Biochemist: The target is human Hikeshi: MFGCLVAGRLVQTAAQQVAEDKFVFDLPDYESINHVVVFMLGTIPFPEGMGGSVYFSYPDSNGMPVWQLLGFVTNGKPSAIFKISGLKSGEGSQHPFGAMNIVRTPSVAQIGISVELLDSMAQQTPVGNAAVSSVDSFTQFTQKMLDNFYNFASSFAVSQAQMTPSPSEMFIPANVVLKWYENFQRRLAQNPLFW

The starting minibinder is: SPIQEEFEKLMEEARELFYEALELYEKGDKEEALRLFRKAAELYLKAAELAIKNNDPESYKRAIRYAEFAQKYAEIIQRRLEK

Predicted complex (target, then binder):
């Protein structure tokens, strides 16, 4: 249902489902991670009127979990990049994961995804946009570029559950990447802020 | 209490069906996935009835939320099968 990517690591696609509406990825050696990408894998959208709230959790100095709302993924925005490097000493926020049923070691952080009503999500404020205040035009541009590429490429792919264990059998038409590149450049040239 | 124990059993059974339905859908077995989402929703609704009998509004809200979630997935799959 979801994927999680950290630069220089293998993509994770096997989230631990801790409830019908809650999914967790483990992030070993989290202190070396600056950014994490969260995206939707499958062809099953969120139910109508729902989306995913994305949280980051790490142990505090007492070993207790600290949860922080990073942001959201939705049917209209199925992928997002989150900066976590500035959050590792931040304050916790209200969250739906509680202290229940999620086991971790002291050096492992977690990405939590909670499927929630869009109206409930709209009332939440992600931690660290102001506190990490280094969200700049580059980060926003990169997020828009990844969203655009993901949406384009996913229209030609099968879900990972439909792939064989052998990685060799899936094809993308050779010109898909070029078409995306040309379209994105044209739009950017017409409006550098279209993203 | 016996009612609470039956509630938790129904919730666990429904959860197992919901998980299995997700796996079947991802494997392309949409018709079997549809049946299991509907069955999970039915069990969640039965659990909600027990929460009423047990005067437990938080358990009721949780069971209803999960029933609605399973029903929304079934609706999505049904529409896709009709195309």

Structural biologist: Every structure and binding outcome here is a computed prediction, not a measurement.

Biochemist: Does R65L/I76L/R80E enhance binding to the target?

Structural biologist: No, predicted binding is just as poor. These mutations remove two positive charges from helix 3 and add a negative one, but neither the starting design nor this candidate docks convincingly, so there are no contacts to compare. The starting design remains our template.

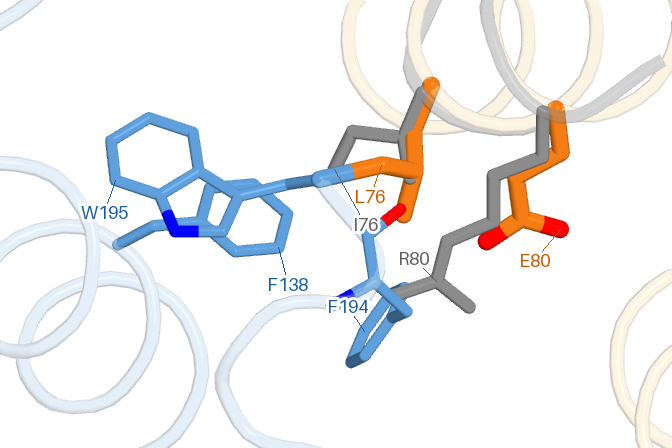
I76L/R80E is shown near target F138, F194 and W195, with the old binder laid onto the new pose, old side chains gray, new ones orange and target residues blue. The close-ups each come from a single predicted structure, whose polar contacts are dashed; some don't hold up in repeat predictions, and the text doesn't count them.

Biochemist: Could L45E/I52K weaken the interaction?

Structural biologist: Unlikely; it is predicted to stay equally poor. Two hydrophobic side chains on helix 2 become charged, and the binder still finds no reliable position on the target. The template stays.

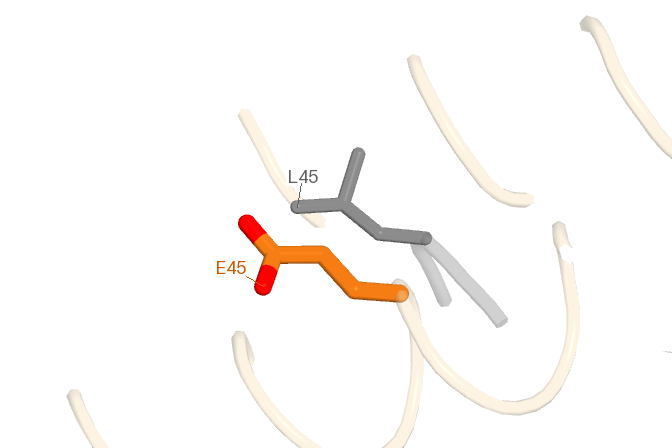
L45E is shown with no target residue close enough to draw.

Biochemist: Is L45E/I76M predicted to improve on the template?

Structural biologist: Yes, a large improvement. The binder now docks, with M76 on helix 3 resting against I44 and P45 in a target loop, while binder E45 makes no lasting contact. Flexible, unbranched methionine may fit that nonpolar surface better than isoleucine. Since L45E also appears in the previous candidate, I76M is the likelier cause, though it is not tested alone. This becomes the template.

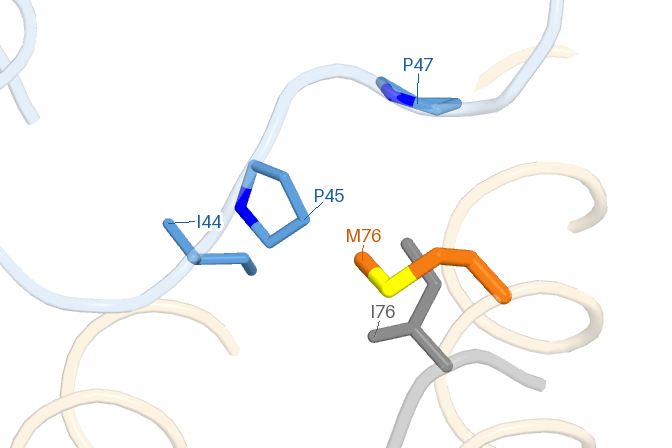
I76M is shown beside target I44, P45 and P47.

Biochemist: Does Y44Q/Y66R/Y73M enhance binding?

Structural biologist: No, it sharply reduces predicted binding. In the template, binder Y44 hydrogen-bonds to target E20, binder Y66 lies against the same glutamate, and binder Y73 covers target I44 and P47. Without these tyrosines, no dependable pose remains. Their rings probably supply broad, rigid surfaces that flexible replacements lack, but I cannot separate their contributions. We keep all three.

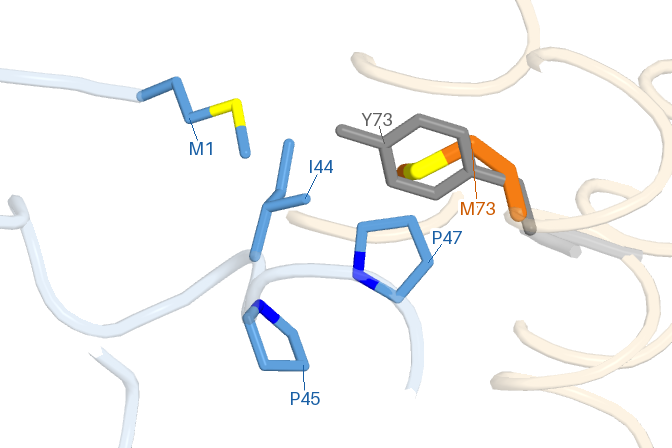
Y73M is shown with target M1, I44, P45 and P47.

Biochemist: Could I52K/M76L/R80Q weaken the interaction?

Structural biologist: Unlikely; it is expected to strengthen it. The mutated positions hardly explain why: binder K52 has no steady partner, L76 only grazes target P45, F46 and P47, and Q80 gives up the arginine's contact with target P45.

Elsewhere, binder L22 now meets target I44, and binder Y73 hydrogen-bonds to the backbone of target P45, although binder Y25 leaves target T43. The gain may come from the binder settling differently against this loop. All three mutations enter the template.

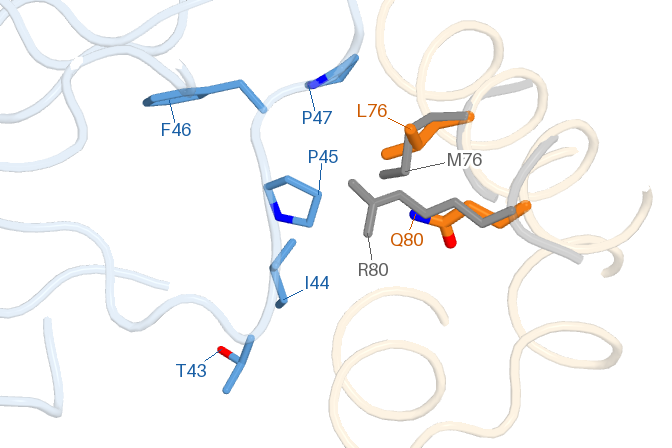
M76L/R80Q is shown along target T43, I44, P45, F46 and P47.

Biochemist: Would Y19Q/R65N/F69R be an improvement?

Structural biologist: No, a large predicted step backward, with no credible docking. On helix 1, binder Y19 normally lies across target Q17, A19 and E20. On helix 3, binder R65 forms a salt bridge with target D21, despite the like charge of target K22 nearby. Binder F69 spans target E20, D21, P47, M50 and V115. Putting a charge against that partly hydrophobic patch is plausibly costly, though any of the three mutations could contribute. The template is unchanged.

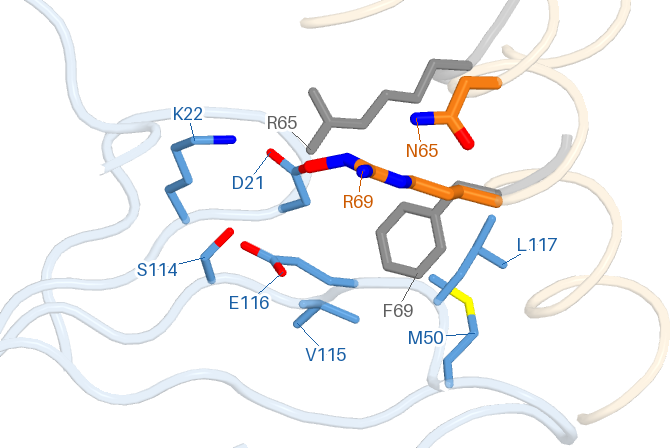
R65N/F69R is shown with target residues including D21, K22, M50, V115 and L117.

Biochemist: Does F18Q/Y25L/Y73I make binding stronger?

Structural biologist: No, modelled binding is far weaker, and the binder's placement becomes uncertain. In the template, helix 1 sets F18 against target E20 and Y25 against target I44 and P45. Isoleucine at binder position 73 also cannot make tyrosine's hydrogen bond to the target backbone. Hydrophobicity alone may not replace a ring's reach and shape, but the effects are entangled. None is kept.

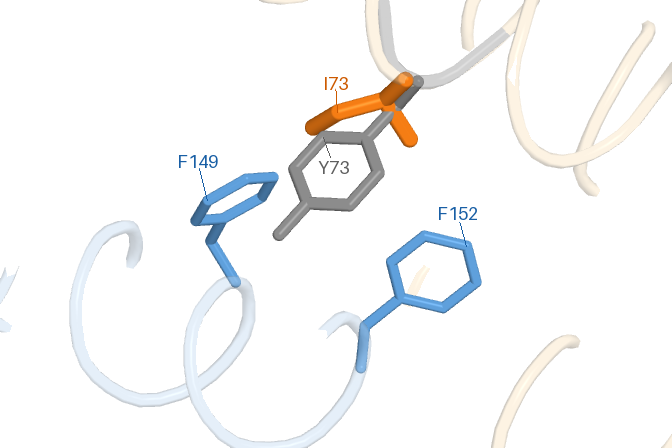
Y73I is shown near target F149 and F152, with the old binder laid onto the new pose.

Biochemist: Could Q4I/N54L/Q80E loosen the complex?

Structural biologist: Unlikely; predicted binding stays similar. These positions, one on each helix, have no persistent contact with the target before or after. Adding hydrophobic groups away from the interface apparently gains nothing, so the template stands.

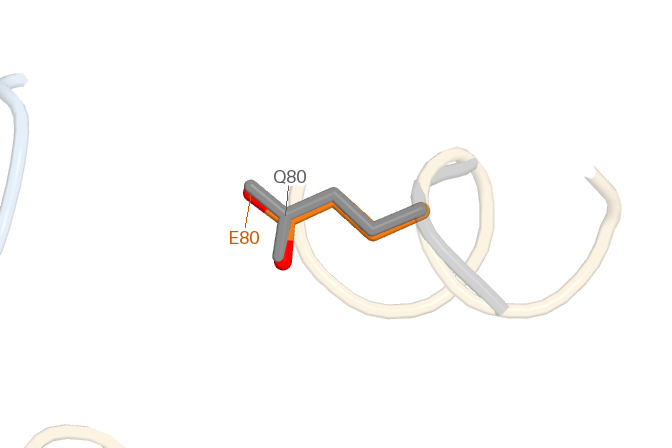
Q80E is shown with no target residue within drawing distance.

Biochemist: Is Q71R/K72R/Q80E expected to beat the template?

Structural biologist: No, it is a major step backward in the prediction, and the defined pose is lost. Binder K72, on helix 3, lies against target P47 and M50 in the template, while Q71 and Q80 lack steady partners. Q80E seems tolerated in the previous candidate, which points toward the arginines. Lysine's slender hydrocarbon stem may fit where arginine's broad, charged tip cannot, though Q71R could also matter. We retain the template.

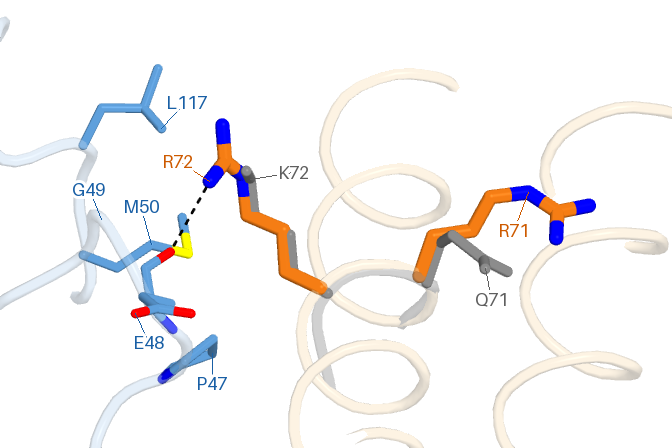
Q71R/K72R is shown with target P47, E48, G49, M50 and L117.

Biochemist: Does M11K/L76M/Q80E enhance binding?

Structural biologist: Yes, it slightly enhances predicted binding. Binder M76 again rests on target P45, where leucine only brushes the loop. Binder K11, on helix 1, and E80 make no stable target contact. Methionine's longer reach could explain the small gain, although it is not isolated here. This candidate is the new template.

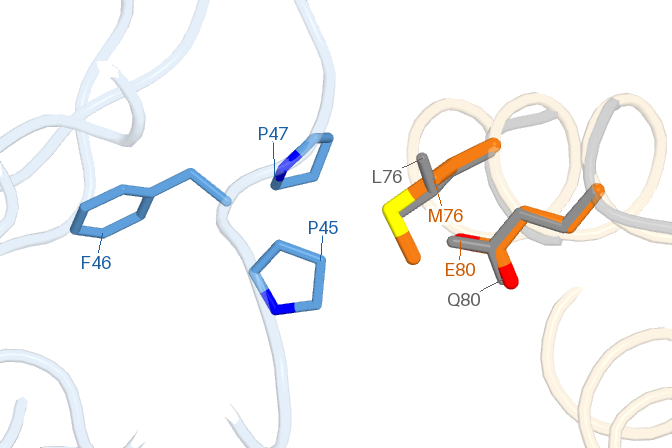
L76M/Q80E is shown beside target P45, F46 and P47.

Biochemist: Could E26Q/Y73L/M76F weaken the interaction?

Structural biologist: Yes, it is predicted to weaken it greatly, leaving no trustworthy pose. All three template residues hold the same target loop. Binder E26, on helix 1, hydrogen-bonds to target T43 and touches I44, while binder Y73 and M76 both engage target P45. Glutamine could still hydrogen-bond, but leucine lacks tyrosine's hydroxyl, and phenylalanine may be too bulky at position 76. Each candidate replacing Y73 so far fares badly, though always alongside other mutations. The template stays.

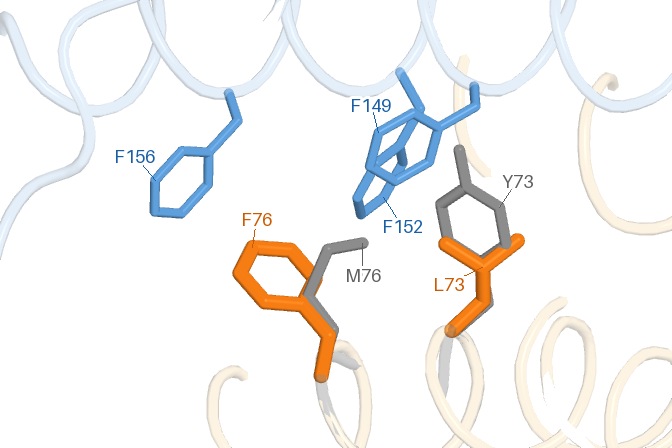
Y73L/M76F is shown near target F149, F152 and F156, with the old binder laid onto the new pose.

Biochemist: Is E23R/K27E/E68L/K83E an improvement on the template?

Structural biologist: Yes, a predicted improvement. Binder L68, on helix 3, reaches L117 on a target strand, whereas the glutamate has no steady contact. Binder Y66 also gains contact with target D21. Pairing two leucines buries nonpolar surface, which is the simplest explanation. Binder positions 23 and 27 on helix 1 and 83 at the terminus have no lasting partners, though their charge reversals could act indirectly. All four mutations carry forward.

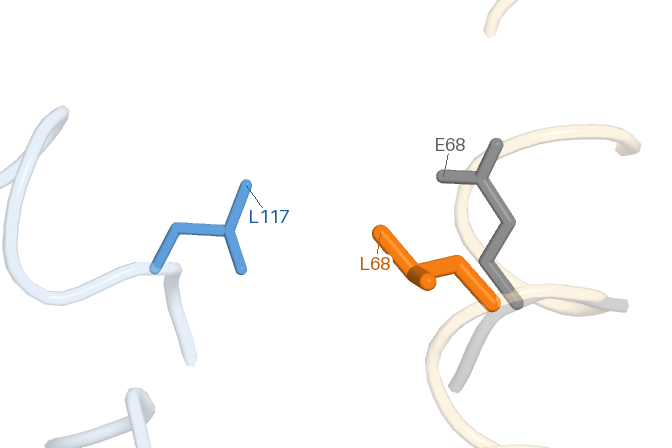
E68L is shown next to target L117.

Biochemist: Does F18R/Y44K strengthen binding?

Structural biologist: No, computed binding falls steeply. The new contacts look attractive: binder R18 hydrogen-bonds to the backbone of target E20, and binder K44 forms a salt bridge with its side chain. Binder R65 and Y66 gain hydrogen bonds too.

However, target E20 loses its salt bridge with binder R15 and its packing against binder Y19 and F69, while binder R62 comes near the positive target K22. I infer that this glutamate is better served by aromatic neighbours and one charged partner than by crowded positive charges, which are costly to pull out of water. Neither mutation is kept.

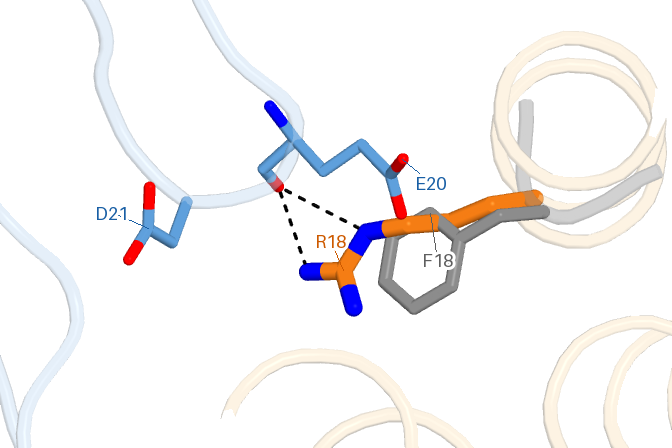
F18R is shown with target E20 and D21.

Biochemist: Could E27K/M76I/E83K weaken the interaction?

Structural biologist: Yes, the predicted interaction is much weaker. Binder I76 loses methionine's hold on target P45 and merely skims target F46 and E48. Binder Y66 also parts from target D21, and binder L68 from target L117. Neither lysine makes a steady contact. Isoleucine branches close to the backbone and may seat the helix poorly, consistent with the starting design, although the charge reversals cannot be excluded. The template is retained.

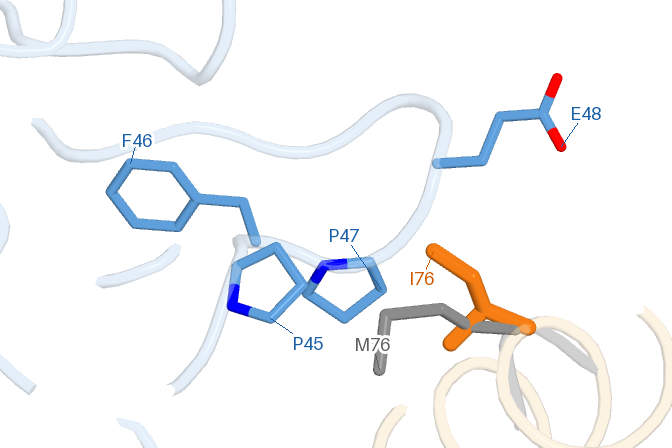
M76I is shown with target P45, F46, P47 and E48.

Biochemist: Which design is best overall?

Structural biologist: The E23R/K27E/E68L/K83E candidate, which also inherits M11K/L45E/I52K/I76M/R80E. It has a confidently modelled interface and is predicted to bind far better than the start.

Its sequence is: SPIQEEFEKLKEEARELFYEALRLYEEGDKEEALRLFRKAAELYEKAAELAKKNNDPESYKRAIRYALFAQKYAEMIQRELEE

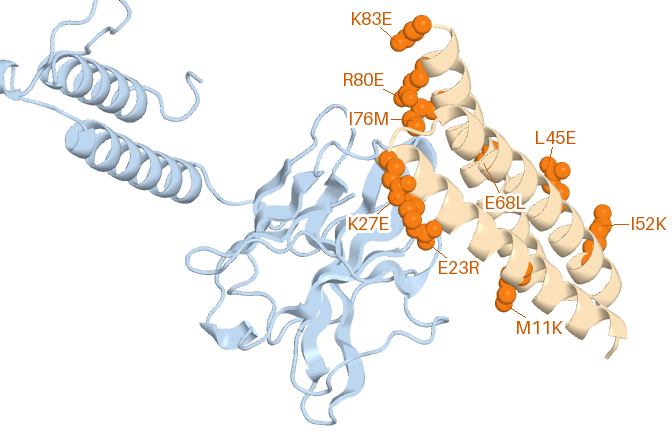
The final complex is shown with the target pale blue, the binder pale orange and side chains that differ from the start as orange spheres.

Biochemist: What does this target want from a binder?

Structural biologist: The predictions favor an aromatic-rich face built mainly from helices 1 and 3. Surround target E20 with binder F18, Y19, Y44, Y66 and F69, with R15 supplying the salt bridge. Cover the target loop from T43 to P47 with binder L22, Y25, Y73 and M76, with hydrogen bonds from E26 and Y73. Set binder F69 and K72 against target P47 and M50, and a leucine at 68 against target L117. Binder R65 and R79 pair with target D21 and E48, respectively.

At binder position 76, methionine appears preferable and leucine workable, while isoleucine and phenylalanine occur only in poorly ranked designs. Although these lessons come from grouped mutations, the predictions argue against stripping out interface rings, trading them for extra positive charges around target E20, or assuming arginine can stand in for binder K72.